User: The target is gamma-glutamylcyclotransferase from Adonisia turfae.

Target sequence: MIHGNSEQFYYFAYGSCMCPVDLKRSLRENTHPYVIGPAQLKGYRLGFFRYSRRRQCGVLDIMHTPGATVHGVLYSLPWHLSALLDHREEGYVHHPVTIECRGKTFSNTRTYTVLEKLGHEHAPSDWYFDVVMRGALTCGLPESYCWQLFAHMHGLQLQQQQAA

Starting nanobody: EVQLVESGGGLVQAGGSLRLFCAASGFTLSDYNMAWLRQAPGKRREWVALITSSGRALYADSVKDRFTISRDNAKNTVSLQMNSLKPEDTAIYFCARETPDNGTLWGQGTQVTVSS

This is the structural model for those sequences.
């Protein structure tokens, strides 16, 4: 059980923050050195359970779901970035989780979840779709999960088009 | 029977261009999301480009603005135009389709070698 200390905390990203380039814009420094690697959160499923008024689209969240697994990116972040990350994640709250990464277990890892979840998923925008897939592909999430993530987002966009 | 056959690989000098083709048989390619992946010696297979059934394309950062994935529904093919090639693009390139069980249908691959 690996956990944070007085100098750094662990952060699990499963949405747009999986892309270190996009995260750099919010944290105002290069985030590549802080990437630990692809990681897993067991017992949760991924879903578009939040509508972002600023982005005018569905954005990612997680929901406790026994037997399911969320893949994402594990970061080791210095504490001076904590407030900037909280600003980036406005509308979400801290949620401590246990993360598996490269055969090691990281306890009390920070992630963010939505306070009020939608009853039905909202589709992402093309921009949000692209950022999430860039993060997943660049950071080397498992191939089958990348297909699943792609199909999930694409399916939501098609459903929204047909309903219009 | 469902098949993917890649072609168009070869030896090319750095800065050059190459176009890969993937012919699909046994299914209608436009009904599926399709991808190109590559594997260099000693490295794990990585995503290169992906095209949705609706025609939307996505690219890995390492190839963005240099590679273009496209689809020809009349010929039931997907292609990868590779421009400004670098030695690090040297790999076996695979065409891929998702299967219903979240697996991947693969072609046999085509070798691309970029010399300096």
């Amino acid at each position: 059980m690996i956990h944070g200390n007085s100098e750094q905390f662990y952060y699990f990203a499963y949405g747009s923050c999986m892309c270190p380039v996009d995260l750099k814009r919010s944290l105002r420094e290069n985030t590549h050195p802080y990437v630990i690697g692809p990681a897993q959160l067991k017992g949760y499923r991924l879903g578009f359970f939040r509508y972002s008024r600023r982005r005018q689209c569905g954005v990612l969240d997680i929901m406790h779901t026994p037997g399911a697994t969320v893949h994402g990116v594990l970061y080791s972040l210095p504490w001076h970035l904590s407030a900037l990350l909280d600003h980036r994640e406005e509308g979400y709250v801290h949620h401590p989780v246990t993360i598996e990464c490269r055969g090691k277990t990281f306890s009390n890892t920070r992630t963010y979840t939505v306070l009020e979840k939608l009853g039905h998923e909202h589709a992402p925008s093309d921009w949000y779709f692209d950022v999430v897939m860039r993060g997943a592909l660049t950071c080397g999430l498992p191939e089958s999960y990348c297909w699943q993530l792609f199909a999930h987002m694409h399916g939501l966009q098609l459903q929204q088009q047909q309903a219009a | 029977e469902v098949q993917l056959v890649e072609s168009g690989g070869g030896l090319v000098q750095a800065g050059g261009s190459l176009r890969l083709f993937c012919a699909a048989s046994g299914f209608t390619l436009s009904d599926y999301n399709m991808a190109w992946l590559r594997q260099a010696p000693g490295k794990r297979r990585e995503w290169v480009a992906l095209i949705t059934s609706s025609g939307r394309a996505l690219y890995a950062d390492s190839v963005k603005d240099r590679f273009t994935i496209s689809r020809d529904n009349a010929k039931n093919t997907v292609s990868l135009q590779m421009n400004s090639l670098k030695p690090e693009d040297t790999a076996i390139y695979f065409c891929a389709r998702e299967t219903p069980d979240n697996g991947t249908l693969w072609g046999q691959g085509t070798q691309v070698t970029v010399s300096s």

Advisor: Every structure and every verdict on binding here comes from computation, with no experimental measurement behind it.

User: Numbering the nanobody sequentially, what do T52V and S54Q do in CDR2? T52 rests against the target's F150 and H154, and S54 only grazes H154.

Advisor: The pair is predicted to be very harmful. The variant has no reliable binding pose, so its contacts are unknown. Valine removes a hydroxyl and glutamine adds length, and either might disturb the fit beside H154. The starting design remains the parent sequence.

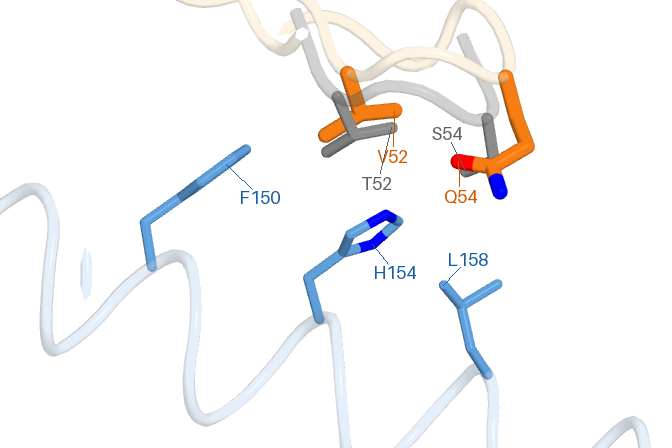
T52V and S54Q near F150, H154 and L158, with old side chains in gray, new ones in orange and target residues in blue. These views use one predicted model apiece and draw its polar contacts as dashes; the description keeps to bonds found in a majority of the models.

User: What about T52W with R56L? In CDR2, R56 forms salt bridges with the target's D126 and D130, hydrogen bonds to the D126 backbone and packs against D126 and F129.

Advisor: These are also predicted to be very harmful, and no dependable complex emerges. Leucine cannot pair with the aspartates, and tryptophan may be too large for the space by F150 and H154. Neither is kept.

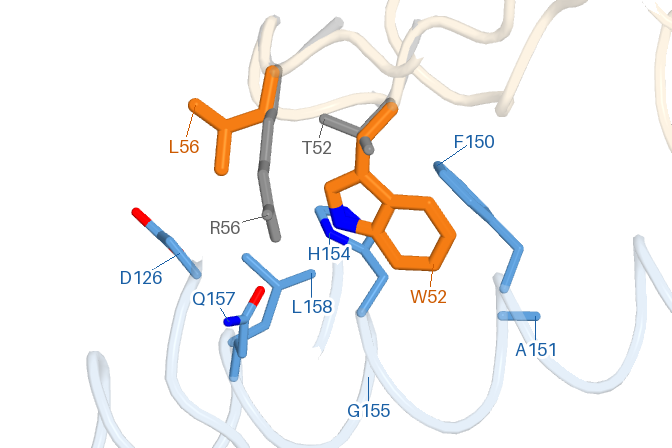
T52W and R56L laid onto the earlier design's pose, near the target's D126, F150 and H154.

User: Suppose R56H comes with T104S. In CDR3, T104 hydrogen bonds to the target's W147.

Advisor: This combination is predicted to be very helpful, and it becomes the parent sequence. H56 gives up the salt bridges but still packs against D126 and F129, and it hydrogen bonds to D130. S104 bonds to both E143 and W147, while the binder's N102 gains contact with the target's S144. A compact polar ring may suit this acidic and aromatic patch, though the gain cannot be assigned to either mutation alone.

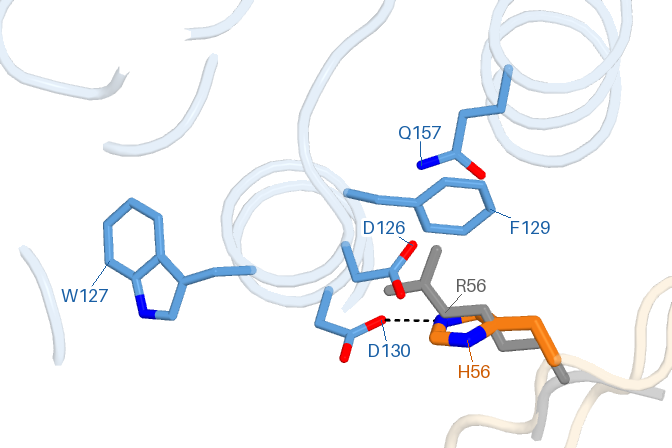
R56H beside the target's D126, F129 and D130.

User: How do G103K and S104E fare in CDR3? G103 just brushes the target's W147, and S104 has those bonds to E143 and W147.

Advisor: They are predicted to be very harmful, leaving the nanobody without a convincing placement. Glutamate would bring a negative charge close to the target's E143, and replacing glycine may restrict the loop. The parent sequence stands.

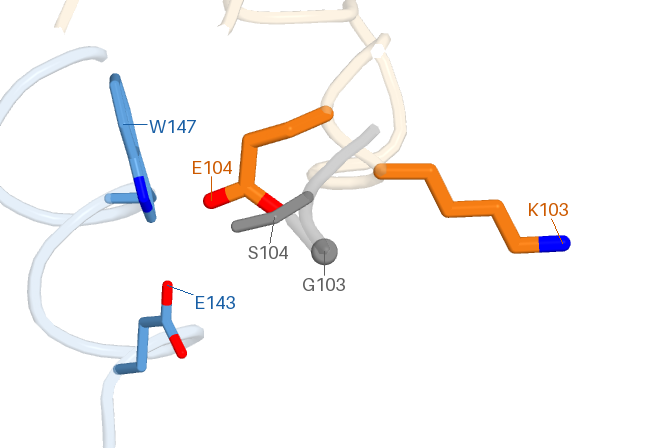
G103K and S104E near the target's E143 and W147.

User: And H56I with N102E? H56 contacts the target's D126, F129 and D130, while N102 in CDR3 lies against S144 and Q148.

Advisor: The variant is dropped, as it is predicted to be very harmful. Its binding pose is unresolved. Isoleucine cannot hydrogen bond to D130, which is one plausible cost, but the added charge at 102 could matter too.

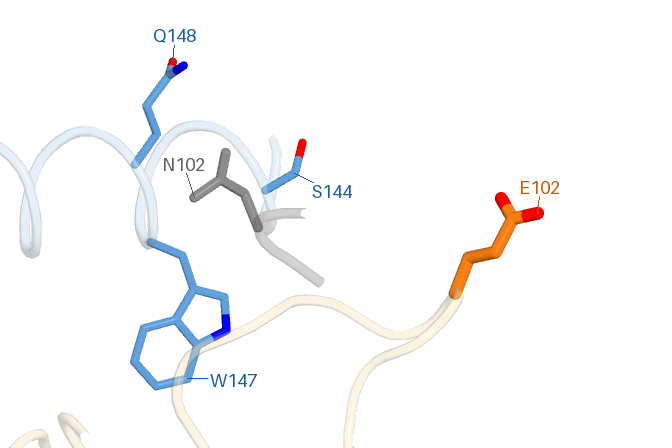
N102E laid onto the earlier design's pose, near the target's S144, W147 and Q148.

User: What happens with M34A in CDR1 and E98K in CDR3? M34 hardly reaches the target's W147, whereas E98 packs against it.

Advisor: Together they are predicted to be very harmful, with no trustworthy pose, and are set aside. The methionine at this position usually points into a nanobody's core, so alanine may weaken the support for CDR1. The charge reversal beside W147 is another possible cause.

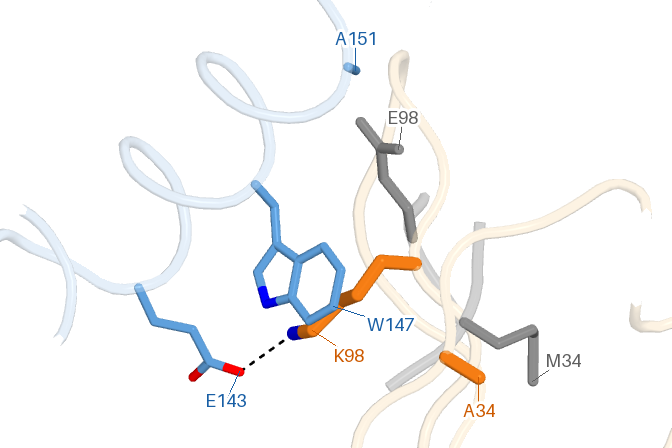
M34A and E98K near the target's E143, W147 and A151.

User: What does L58F do alone? This CDR2 leucine sits against the target's F129, M133 and F150.

Advisor: Even by itself, it is predicted to be very harmful, so leucine stays. The complex no longer has a well-defined arrangement. Both side chains are hydrophobic, which suggests a problem of shape: a broad, rigid ring may not fit where leucine does.

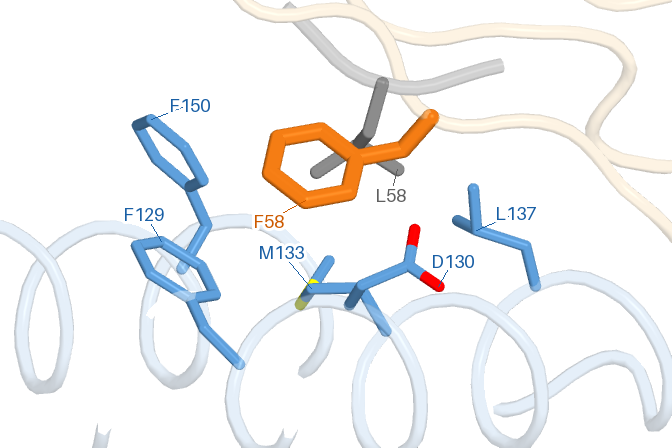
L58F among the target's F129, M133 and F150.

User: And if L58F is paired with E98Q, changing the glutamate that lies on the target's W147?

Advisor: That is predicted to be very harmful too, and the parent sequence is unchanged. This time there is a pose, but it has shifted. F58 touches F129, D130, M133 and F150, and Q98 packs against W147. However, the binder's S53 loses a hydrogen bond to H154, and H56 loses its packing against D126 and F129. The ring may fit only by displacing CDR2. Since L58F does badly alone, this says little about E98Q.

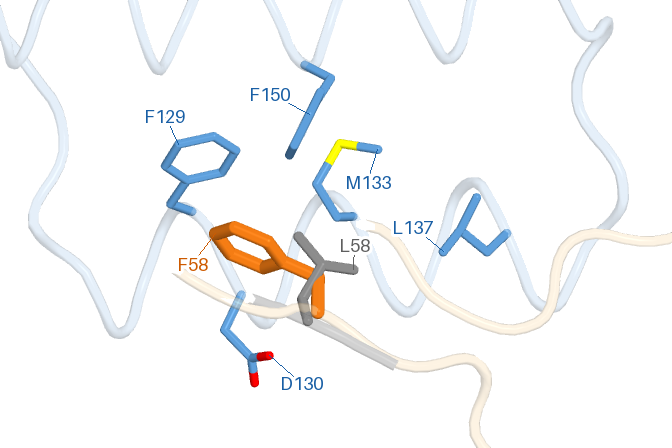
L58F in the variant with E98Q, near the target's F129, D130, M133 and F150.

User: How about S54R and N102Y? In the parent sequence, S54 hydrogen bonds to the target's H154, and N102 touches S144 and Q148.

Advisor: The two are predicted to be very harmful and are not carried forward. No clear binding mode remains. Each puts a much larger side chain in place of a small polar one, so crowding in either loop is possible.

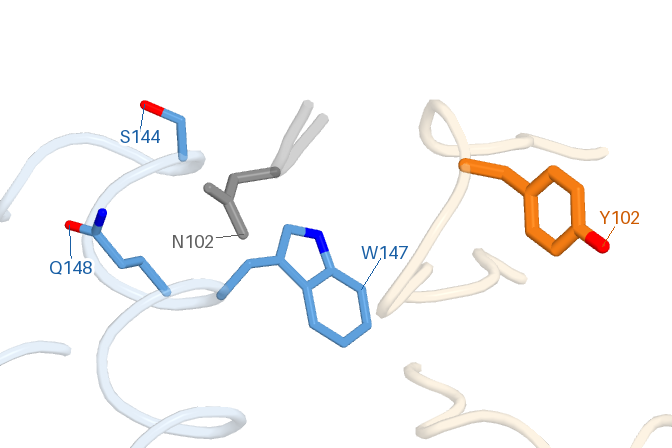
N102Y laid onto the earlier design's pose, beside the target's S144, W147 and Q148.

User: What if N102S shortens that contact with the target's S144 and Q148, while G103W replaces the glycine that skims W147?

Advisor: This variant is predicted to be very harmful as well, lacks a credible pose and is discarded. Serine may not reach as far as asparagine, and tryptophan may demand more room than the loop has.

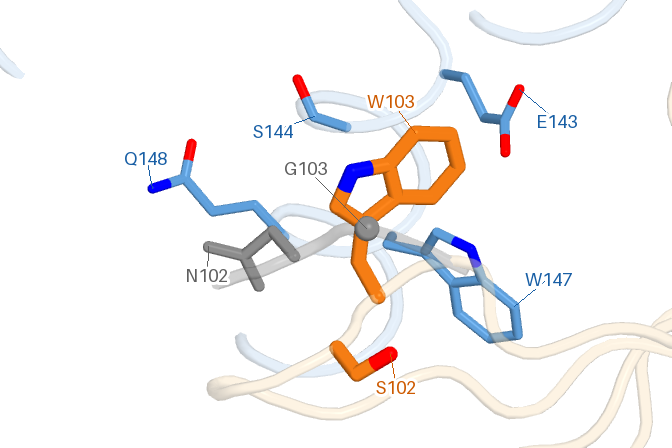
N102S and G103W laid onto the earlier design's pose, near the target's E143, S144, W147 and Q148.

User: What about N102E with S104M, which replaces the serine bonded to the target's E143 and W147?

Advisor: The change is predicted to be very harmful, so both original residues stay. E102 makes no consistent target contact, and M104 packs against E143 and W147 without hydrogen bonding. The binder's H56 also loses contact with F129, and its framework W106 with E143. Hydrophobic packing may be a poor substitute for the hydroxyl's bonds, although N102E could share the blame.

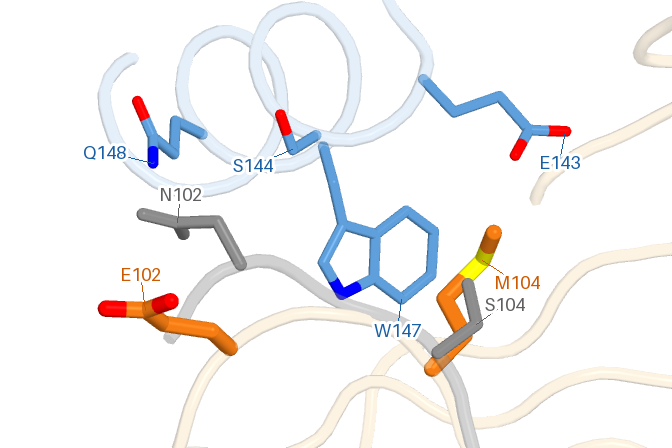
N102E and S104M near the target's E143, S144, W147 and Q148.

User: How do H56I and L58F behave together? Both current residues touch the target's F129, with H56 also reaching D126 and D130, and L58 reaching M133 and F150.

Advisor: They are predicted to be very harmful, again without a reliable pose, and neither is adopted. Isoleucine does not rescue L58F, and it removes a hydrogen-bonding partner for D130.

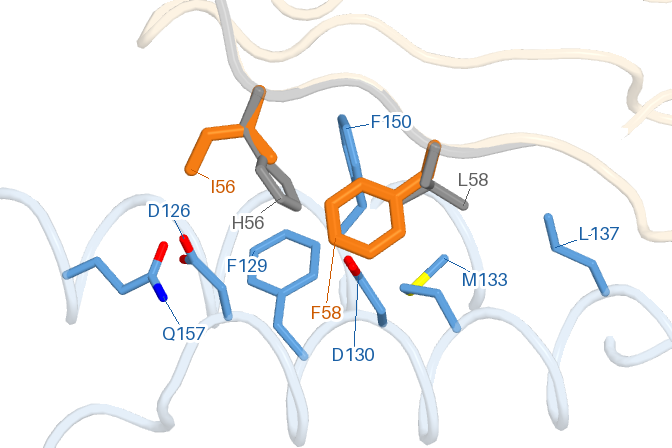
H56I and L58F laid onto the earlier design's pose, near the target's D126, F129, D130, M133 and F150.

User: What do Y59E and S104T do? Y59 in CDR2 has no lasting target contact, and S104, which bonds to E143 and W147, would return to threonine.

Advisor: This pair is predicted to be helpful and gives the new parent sequence. E59 makes a backbone hydrogen bond with the target's R134, and T104 keeps both bonds, so serine is not required there. The binder's L58, D61 and K64 now pack against R134, while L58 leaves F129 and F150. Added negative charge may help this part of the nanobody settle near the arginine, but no salt bridge from E59 is seen, and the two mutations are not separated.

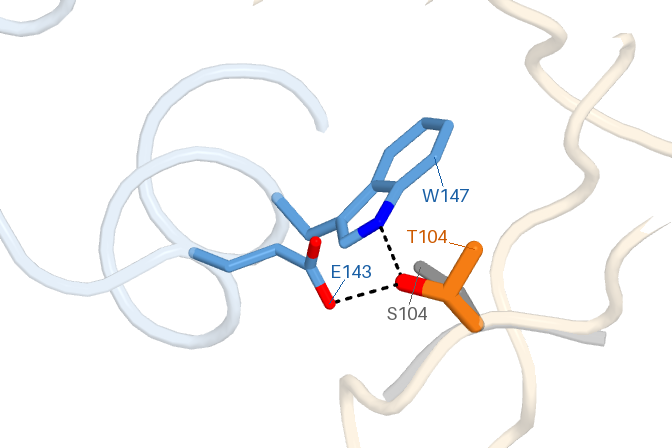
S104T beside the target's E143 and W147.

User: What about E98Q alone on this parent sequence? E98 still packs against the target's W147.

Advisor: On its own, E98Q is predicted to be helpful, and it joins the parent sequence. Q98 keeps the packing and adds a hydrogen bond to the W147 backbone, while the binder's L50 gains contact with W147. The likely reason is that an amide can donate a hydrogen bond to a backbone carbonyl, which a charged glutamate cannot. Its earlier pairing with L58F gives no sign of this benefit.

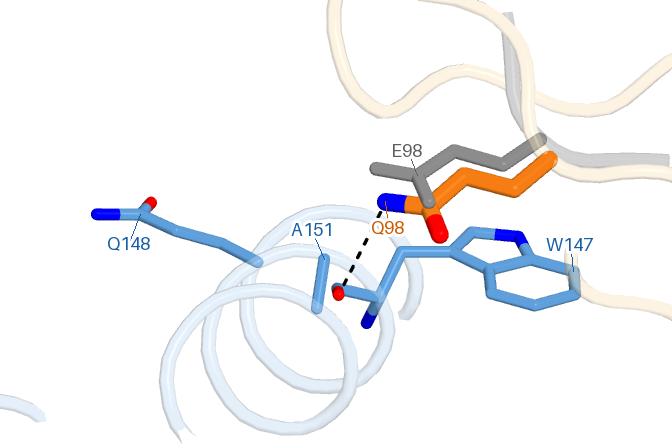
E98Q near the target's W147, Q148 and A151.

User: And G103T with T104F? G103 has only a glancing contact with the target's W147, and T104 hydrogen bonds to E143 and W147.

Advisor: These are predicted to be harmful and are left out. T103 finds no stable contact, and F104 packs against E143 and W147 but loses both bonds. Q98 also loses its backbone bond to W147, and the binder's L50 and D61 lose packing against W147 and R134, respectively. This again suggests that 104 suits a small hydroxyl side chain, though losing the glycine may contribute.

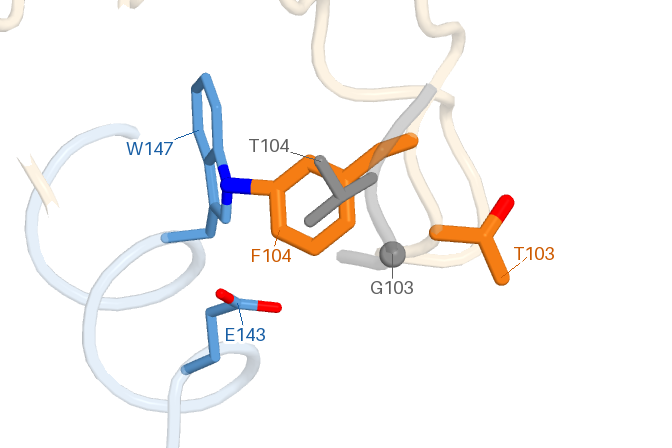
G103T and T104F near the target's E143 and W147.

User: What does A96L do? A96, at the base of CDR3, scarcely touches the target's W147.

Advisor: It is predicted to be very harmful, so alanine stays. L96 is still only marginally in contact with W147, and the binder's W106 loses its packing against E143. The extra bulk may disturb the base of the loop, but the contacts alone do not explain so large an effect.

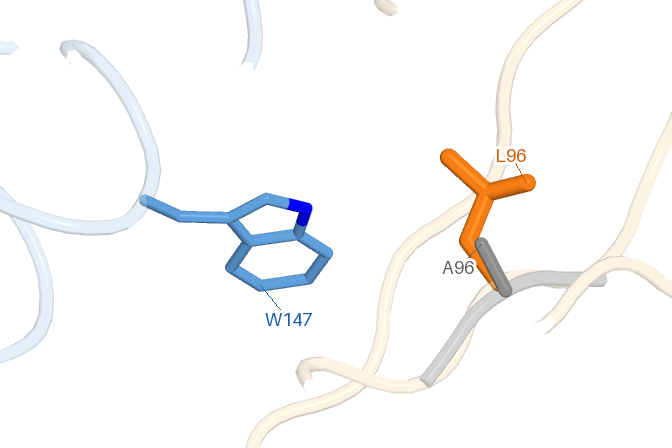
A96L near the target's W147.

User: Which design comes out best overall?

Advisor: The one carrying R56H, Y59E and E98Q, with position 104 back at threonine. Its interface is modelled with confidence, and it is predicted to bind far better than the starting nanobody.

Final sequence: EVQLVESGGGLVQAGGSLRLFCAASGFTLSDYNMAWLRQAPGKRREWVALITSSGHALEADSVKDRFTISRDNAKNTVSLQMNSLKPEDTAIYFCARQTPDNGTLWGQGTQVTVSS

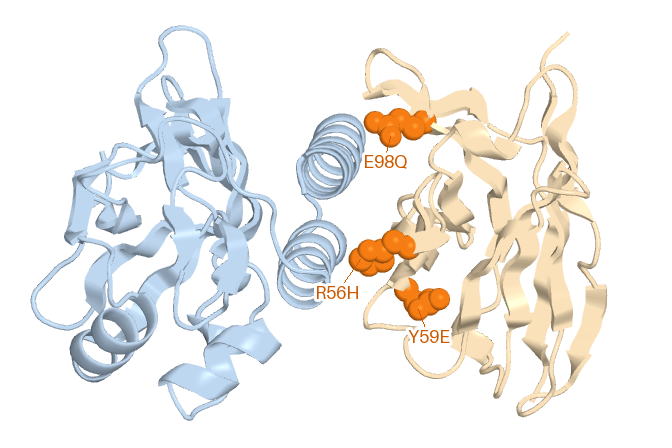
The whole final complex, with the target in pale blue, the binder in pale orange and side chains that differ from the start as orange spheres.

User: What does this target want from a binder?

Advisor: The predictions favor hydrophobic packing on its helical surface, supported by compact hydrogen-bonding side chains. The target's W147 is central. The binder's A35, W47 and L50 pack against it, a neutral glutamine at 98 bonds to its backbone, and threonine or serine at 104 bonds to both it and E143. N102 and W106 cover nearby S144, Q148 and E143.

In CDR2, the favored designs keep small polar residues at 52 and 54 by the target's H154, histidine at 56 bonded to D130, and leucine at 58 against M133. Acidic residues at 59 and 61 accompany the contacts with the target's R134.

The clearest things to avoid are phenylalanine at 58 and leucine at 96, each predicted to be very harmful alone. Paired mutations give weaker evidence against aliphatic residues at 56, larger side chains at 52, 54, 103 and 104, replacing N102, and combining M34A with E98K.